The target is a putative small heat shock protein, C4, from Entamoeba.

Target sequence, possibly a single domain: MHSQALLRPTPFNPFIQQQRNQKIFVDGKGTGHWAPEIWEPPCELLEADHIYLLKLEVPGIDKKTLSVKYANNWVVITGTRQIEGKIEFTEFLYGTFRREIPLPTDVDGEKIKAKYQDGILAVVIPKKSPMGWVKVDIN

Starting nanobody, numbered sequentially along its chain: EVQLVESGGGLVQAGGSLGLSCSASGLTFSRYSFGWYRQAPGKQREFVARIFMTGSTDYADTVKGRFTISRDNAKNTVYLQMNSLKPEDTAVYYCSSILGGRPDYWGQGTLVTVSS

Folding the sequences together gives this model.
Amino acid sequence: MHSQALLRPTPFNPFIQQQRNQKIFVDGKGTGHWAPEIWEPPCELLEADHIYLLKLEVPGIDKKTLSVKYANNWVVITGTRQIEGKIEFTEFLYGTFRREIPLPTDVDGEKIKAKYQDGILAVVIPKKSPMGWVKVDIN
Amino acid sequence: EVQLVESGGGLVQAGGSLGLSCSASGLTFSRYSFGWYRQAPGKQREFVARIFMTGSTDYADTVKGRFTISRDNAKNTVYLQMNSLKPEDTAVYYCSSILGGRPDYWGQGTLVTVSS
């Protein structure tokens, strides 16, 4: 029956998906009604003896668009992931992302460093030098 | 238990203004982003506006310049000020808490009707 030939959508025809009651999101945002315009990558914060290590999963971003800012015990990370071709189907989120991470109060914000490698943005957050305890003699 | 309760919906003439509120309880308000979504009859729920923990905002193109999202961390409340309302803004408006870039909890919704 020729109706099956009509069910072969082109890569840029999300209208066909709607007509078949199949919800496949093809709009580069990766989602329908509940996706914000600015997306948030997954992250984790690890603690070691002298640093905190913040990692974001941000594969495929344009490294030149990466920004890491620190103020008031917040790290704010932004960047852009661009569509590179004709999308037939995607679960990726595209466009600008923003992640806001509250940090512990013992961080040394002036010494934060970041490295982007293998799709991971690693933000190394040194702790402040511990305040030395002073032994107080009791007379 | 987490609860989000929207209020402020009603009937308003085109060109008018309306303010919505969303009261949140049962969560650490300052640790969440919040958003407003809307659903018109026969349509899918769509994004309207979002406010991040530090106060940065994001808007759907259809509402930019007309709607303003804000938050008051002391009152655990999110607001949506809607100006220059159009009949196509008619919808049930939902408040949502956002965790990891995705809606986590939803309110019950408040109806906004914009008459021509």
């Amino acid at each position: 029956m020729h109706s099956q030939a009509l069910l072969r959508p082109t890569p840029f025809n999300p209208f066909i998906q709607q007509q078949r009651n199949q919800k496949i999101f093809v709009d580069g945002k990766g989602t329908g009604h509940w996706a914000p315009e600015i997306w948030e990558p997954p992250c984790e914060l690890l603690e070691a003896d002298h640093i905190y290590l913040l990692k974001l999963e941000v594969p495929g971003i344009d490294k030149k668009t990466l920004s890491v800012k620190y103020a008031n015990n917040w790290v704010v990370i932004t960047g852009t992931r661009q569509i590179e071709g004709k999308i037939e189907f995607t679960e990726f989120l595209y466009g600008t992302f923003r992640r806001e991470i509250p940090l512990p109060t013992d961080v040394d914000g002036e010494k934060i460093k970041a490295k982007y490698q293998d799709g991971i943005l690693a933000v190394v957050i040194p702790k402040k030098s511990p305040m030395g305890w002073v032994k107080v003699d009791i007379n | 238990e987490v609860q989000l309760v929207e209020s402020g919906g009603g009937l308003v003439q085109a060109g008018g203004s309306l303010g919505l509120s969303c009261s949140a309880s049962g969560l650490t308000f300052s640790r969440y982003s919040f958003g407003w979504y809307r659903q018109a009859p026969g349509k899918q729920r769509e994004f309207v506006a979002r406010i991040f923990m530090t106060g940065s905002t994001d808007y759907a193109d259809t509402v930019k310049g007309r709607f303003t999202i804000s938050r008051d961390n002391a009152k655990n409340t999110v607001y949506l000020q809607m100006n220059s309302l159009k009949p196509e803004d008619t919808a049930v408006y939902y408040c949502s808490s956002i965790l990891g870039g995705r809606p986590d909890y939803w309110g019950q919704g408040t109806l906004v009707t914009v008459s021509s």

All structures and binding outcomes here are computed predictions, with no experiment behind them.

## Step 1: Position 58 in CDR2

The D58->N variant was predicted to bind the target more avidly than the starting design, and it became the running best. The binder's D58 had rested against target E37 and I38 and hydrogen-bonded to the backbone of both. N58 kept only the packing against I38. The pose shifted, and binder F47 and F52 lost their contacts with target P36 and E40, respectively.

These losses did not explain the gain, but charge may have. Asparagine is close to aspartate in size but neutral, so it plausibly eased repulsion from the target's acidic E37 and E40.

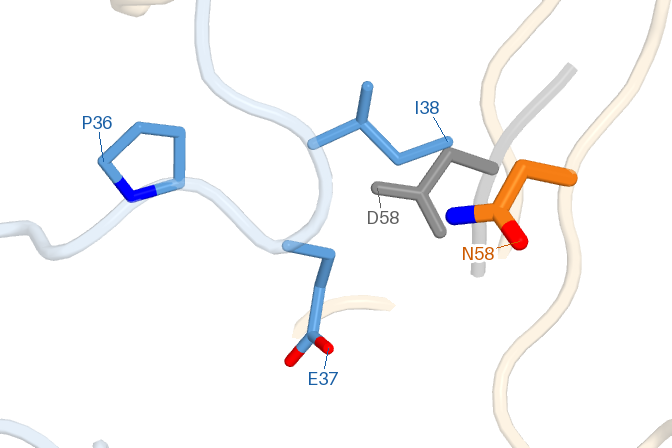
D58->N is shown beside target P36, E37 and I38, with the old side chain in gray, the new one in orange and target residues in blue. Here and below, any dashes link polar atoms that lie close in one sampled model; some don't hold up in repeat predictions, and the text doesn't count them.

## Step 2: Position 101 in CDR3

With G101->L present, the binder's hold on the target was expected to loosen sharply, and the change was dropped. The backbone of binder G101 had formed a hydrogen bond with target E40, in a loop, whereas the leucine variant could not be placed reliably on the target. Glycine fits tight spaces and allows backbone angles that other residues resist, so a side chain here may have crowded the site or bent CDR3 away from that bond.

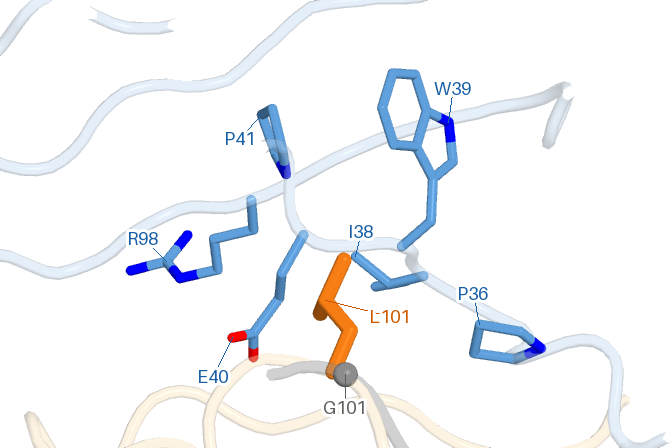
G101->L is laid onto the earlier pose, near target P36, I38, W39, E40, P41 and R98.

## Step 3: Positions 100 and 101

In the G100->H/G101->Y variant, the modelled interaction with the target was greatly weakened, and neither change was kept. Binder G100 had only grazed target E40, while G101 supplied the backbone hydrogen bond to it. With rings replacing both glycines, no dependable complex emerged. The result agreed with the cost of adding bulk at position 101 in step 2, although it could not show what the histidine contributed.

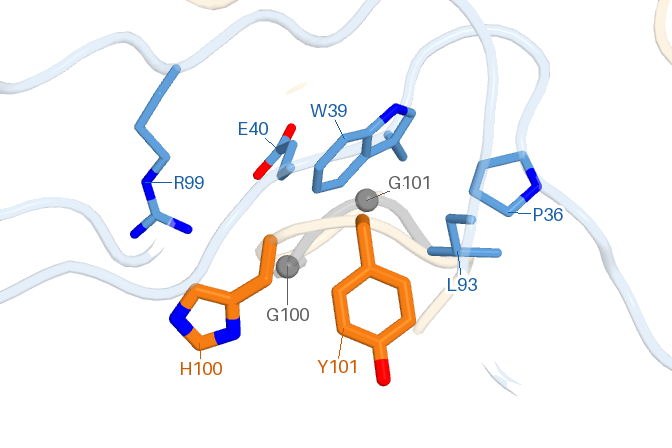
G100->H/G101->Y is laid onto the earlier pose, near target P36, W39, E40, L93 and R99.

## Step 4: Positions 53 and 58

For M53->K/N58->F, the prediction was much looser binding, so the running best stayed as it was. In CDR2, M53 had packed against target W74 and used its backbone to hydrogen-bond with target E100, both in strands. N58 had leaned on target I38. The variant gave no trustworthy pose for comparison. Either the new charge beside the tryptophan or the large ring replacing a small amide could have been responsible.

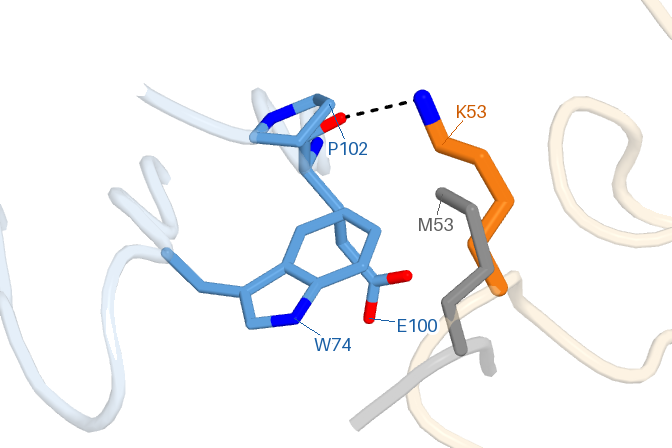
The M53->K change is shown with target W74, E100 and P102.

## Step 5: Positions 52 and 100

F52->T/G100->Y appeared to impair predicted binding severely, and the pair was discarded. The ring of F52 in CDR2 had bridged I38 in the target's loop and R98 and E100 in its strand, while binder G100 lay at the fringe of target E40. The variant had no well-defined placement. Threonine was probably too small to span the same surface, but the accompanying tyrosine left the cause open.

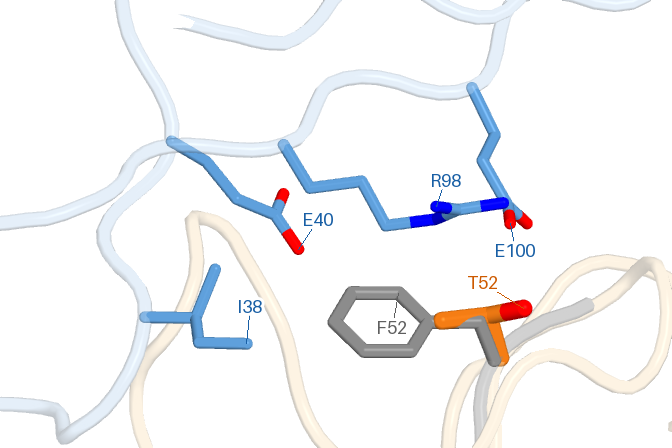
The F52->T change is laid onto the earlier pose among target I38, E40, R98 and E100.

## Step 6: Positions 31 and 56

The R31->F/S56->F variant was predicted to bind far more avidly than the running best, and both changes were carried forward alongside N58. Position 31 in CDR1 made no persistent contact before or after. In CDR2, S56 had only brushed target R98 and E100, whereas F56 packed against target I38 and R98. As the pose shifted, the binder's framework residue Y37 left target W34 to pack against and hydrogen-bond with target E37, and binder Q44 met target Q22.

An aromatic ring can cover both an isoleucine and the long side chain of an arginine, which serine is too short to do. That made F56 a plausible source of the gain, although neither change was tested alone.

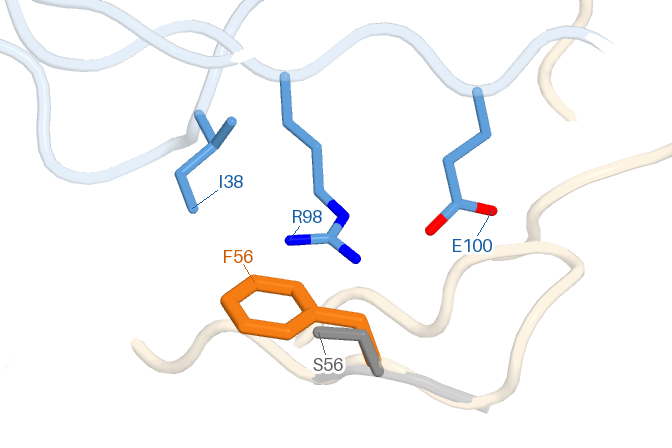
The S56->F change is shown with target I38, R98 and E100, with the old binder laid onto the new pose.

## Step 7: Arginine at position 52

Once F52->R was introduced, the binder's grip was expected to loosen greatly, so F52 was retained. In the running best, its ring touched target I38, E40, R98 and E100. Arginine might have seemed a good partner for the two glutamates, yet no reliable complex was found. The site probably depended on the ring's shape and nonpolar surface, and a positive charge would also have sat close to target R98.

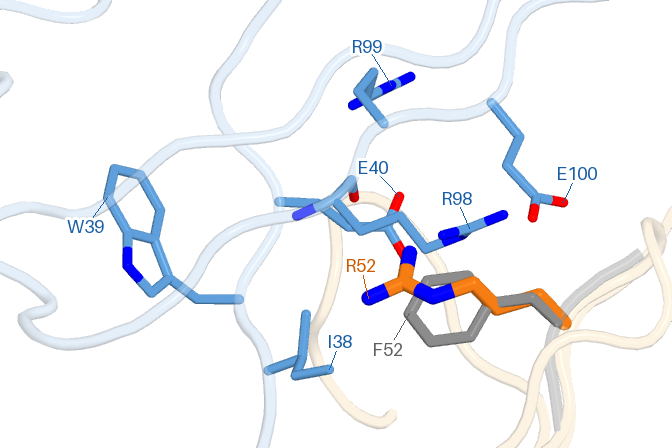
F52->R is laid onto the earlier pose among target I38, W39, E40, R98, R99 and E100.

## Step 8: Positions 50 and 100

In the R50->I/G100->S variant, the computed interaction was much weaker, and both changes were set aside. R50 in CDR2 had formed salt bridges with target E37 and E40 and a hydrogen bond to the backbone of target I38. Binder G100 had only skimmed target E40 and R99.

The variant's position on the target was uncertain. Isoleucine would have removed the like-charge pairing of R50 with target R20, but it could replace none of the polar bonds. Their loss was the likelier cause, though the serine's effect was not isolated.

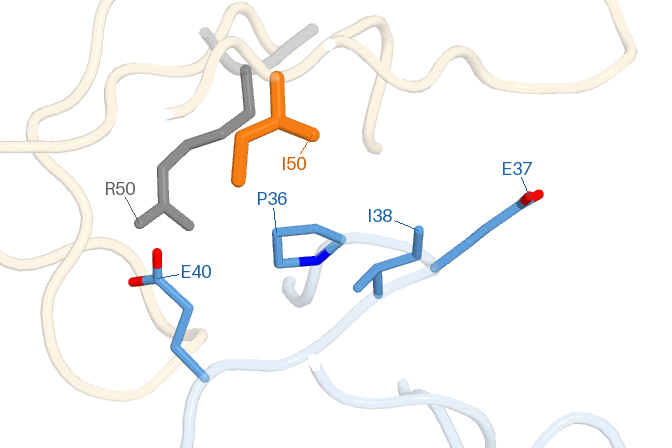
The R50->I change is shown with target P36, E37, I38 and E40.

## Step 9: Arginine at position 101

With G101->R, the binder was predicted to bind more loosely, and the glycine stayed. The backbone of G101 had hydrogen-bonded to target R20 and E40, whereas R101 merely packed against E40 without forming a salt bridge. The shifted pose brought binder F31 against target P102, but separated binder Y37 from target E37 and binder Q44 from target Q22. Arginine was less damaging than leucine had been in the earlier design, yet both results suggested that this spot suited a residue with no side chain.

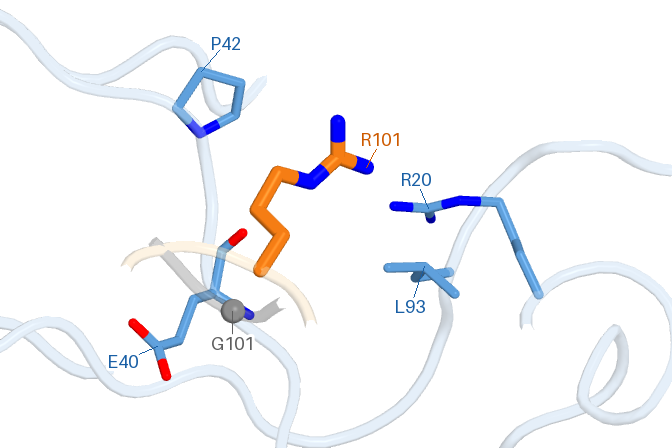
G101->R is shown with target R20, E40, P42 and L93, with the old binder laid onto the new pose.

## Step 10: Positions 52 and 100 revisited

F52->L/G100->E appeared to impair modelled binding heavily, and neither change was adopted. No credible pose remained to set against the packing of F52 on target I38, E40, R98 and E100, or the light touch of G100 on target E40 and R99. Leucine is nonpolar but lacks a broad, flat face, and the new glutamate may have been repelled by target E40. Either or both could have caused the loss.

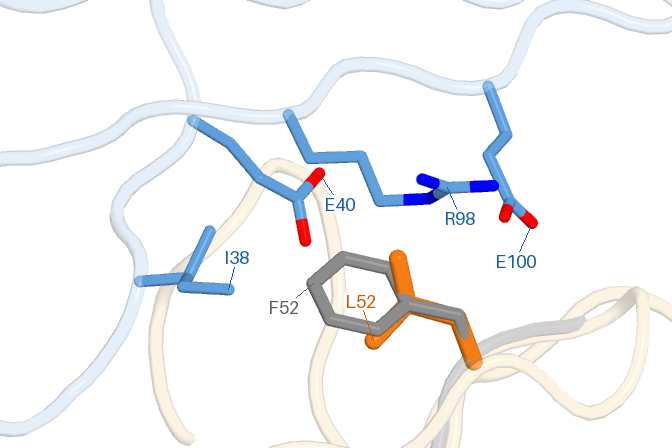
The F52->L change is laid onto the earlier pose beside target I38, E40, R98 and E100.

## Step 11: Glutamate at position 52

The F52->E variant was expected to bind far less avidly than the running best and was not kept. It could not be positioned with any certainty. Glutamate might have paired with target R98, but it gave up the ring against target I38 and put an acid near target E40 and E100. Since either charge was costly here on its own, nonpolar packing seemed to be what this position supplied.

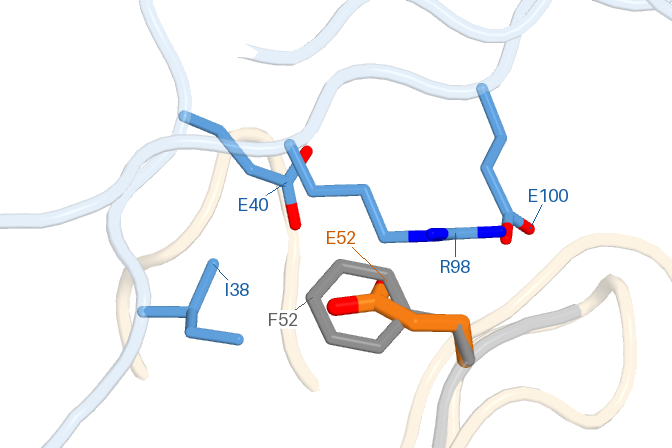
F52->E is laid onto the earlier pose beside target I38, E40, R98 and E100.

## Step 12: Position 33 in CDR1

With S33->A in place, the binder's hold was predicted to loosen, so the serine was retained. S33 had made only glancing contact with target E40, and A33 made no lasting contact. The pose moved, taking binder Y37 away from target E37 and binder Q44 away from target Q22. The faint direct contact hardly explained the result, though the hydroxyl may have helped position neighbouring binder residues.

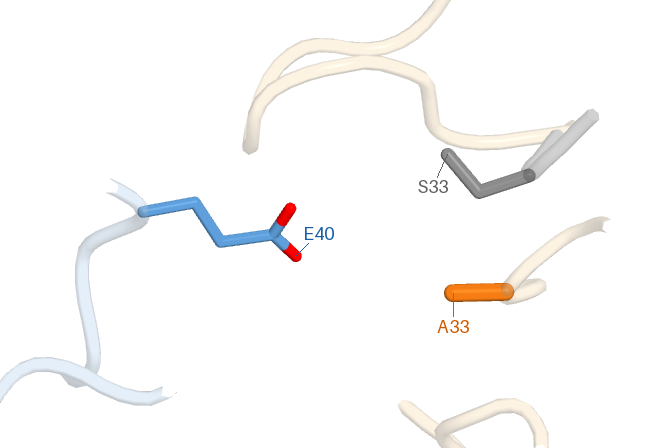
S33->A is shown with target E40.

## Step 13: Tyrosine at position 100

In the G100->Y variant, the predicted strength of the interaction was roughly preserved, and the running best was unchanged. G100 had just reached target E40 and R99, while Y100 lay against target L6 and T10 in a shifted pose. The new packing brought no clear benefit. This tolerance pointed to F52->T as the likelier problem in step 5, although that step began from an earlier design.

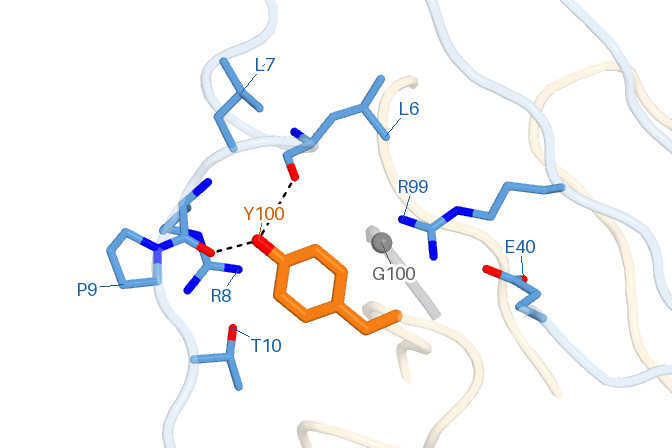
G100->Y is shown with target L6 through T10, E40 and R99.

## Step 14: Lysine at position 53

For M53->K, computed binding was about the same as that of the running best, and the change was not carried forward. K53 kept methionine's packing against target W74 and E100 and its backbone hydrogen bond to E100. It added a hydrogen bond to that residue's backbone, while a shift in pose parted binder Q44 from target Q22.

Lysine's long hydrocarbon stem probably stood in for methionine. This cast suspicion on N58->F in step 4, with the caution that the surrounding design had since changed.

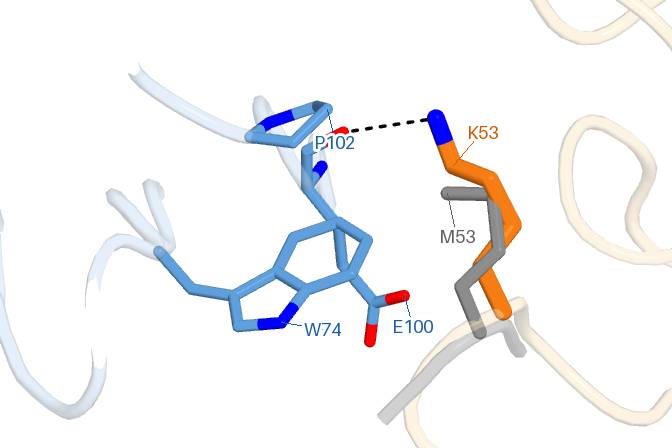
M53->K is shown beside target W74, E100 and P102.

## Step 15: Position 103 in CDR3

P103->K appeared to improve predicted binding, and the variant became the running best. P103 had scarcely contacted target R20. After a shift in pose, K103 formed a salt bridge with target E37, which binder R50 and Y37 also engaged. A long, positive side chain plausibly suited this acidic loop, and removing proline may also have let CDR3 adjust.

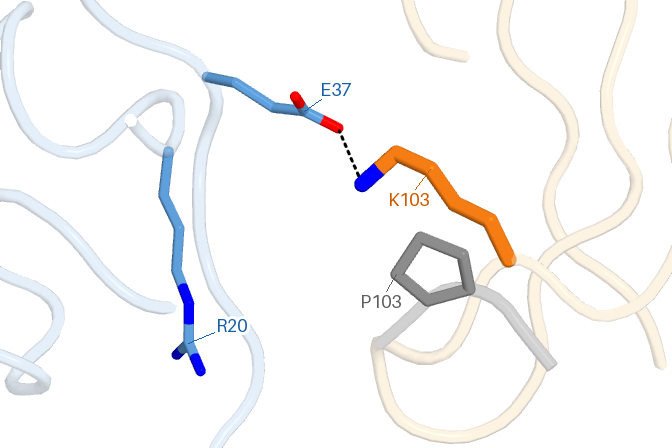
P103->K is shown with target R20 and E37.

## The resulting design

The best design overall carried R31->F/S56->F/D58->N/P103->K. It was predicted to bind far better than the starting nanobody, with a confidently modelled interface.

Final sequence: EVQLVESGGGLVQAGGSLGLSCSASGLTFSFYSFGWYRQAPGKQREFVARIFMTGFTNYADTVKGRFTISRDNAKNTVYLQMNSLKPEDTAVYYCSSILGGRKDYWGQGTLVTVSS

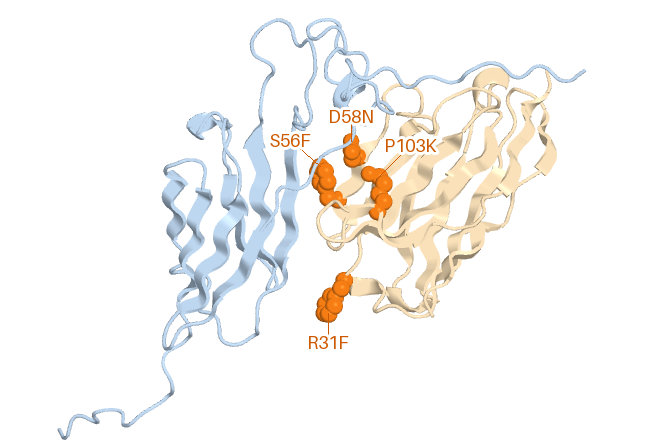
The whole final complex is shown with the target in pale blue, the binder in pale orange and the side chains that differ from the start as orange spheres.

## What this target wants

Along the target's loop from P36 to E40, the predictions favored positive or neutral polar partners. Binder R50 formed salt bridges with target E37 and E40, and binder K103 joined it at E37. A small neutral amide at binder position 58 hydrogen-bonded to the backbone of target P36 and I38. The framework rings Y37 and F47 packed against target E37, with Y37 adding a hydrogen bond.

Where that loop met the target's strands, the predictions favored aromatic packing, with binder F52 and F56 both covering target I38 and R98. Binder M53 and T54 lay against target W74 and hydrogen-bonded to target E100, and a long side chain at position 53 served about equally well as methionine or lysine.

The predictions argued against a charge at binder position 52, an acid at 58, a bulky side chain at 101 and alanine in place of S33. Paired changes also cautioned, less firmly, against shrinking F52, removing R50 or putting a ring at 58. Position 100 accepted tyrosine without gain, and the value of F31 on its own remained unknown.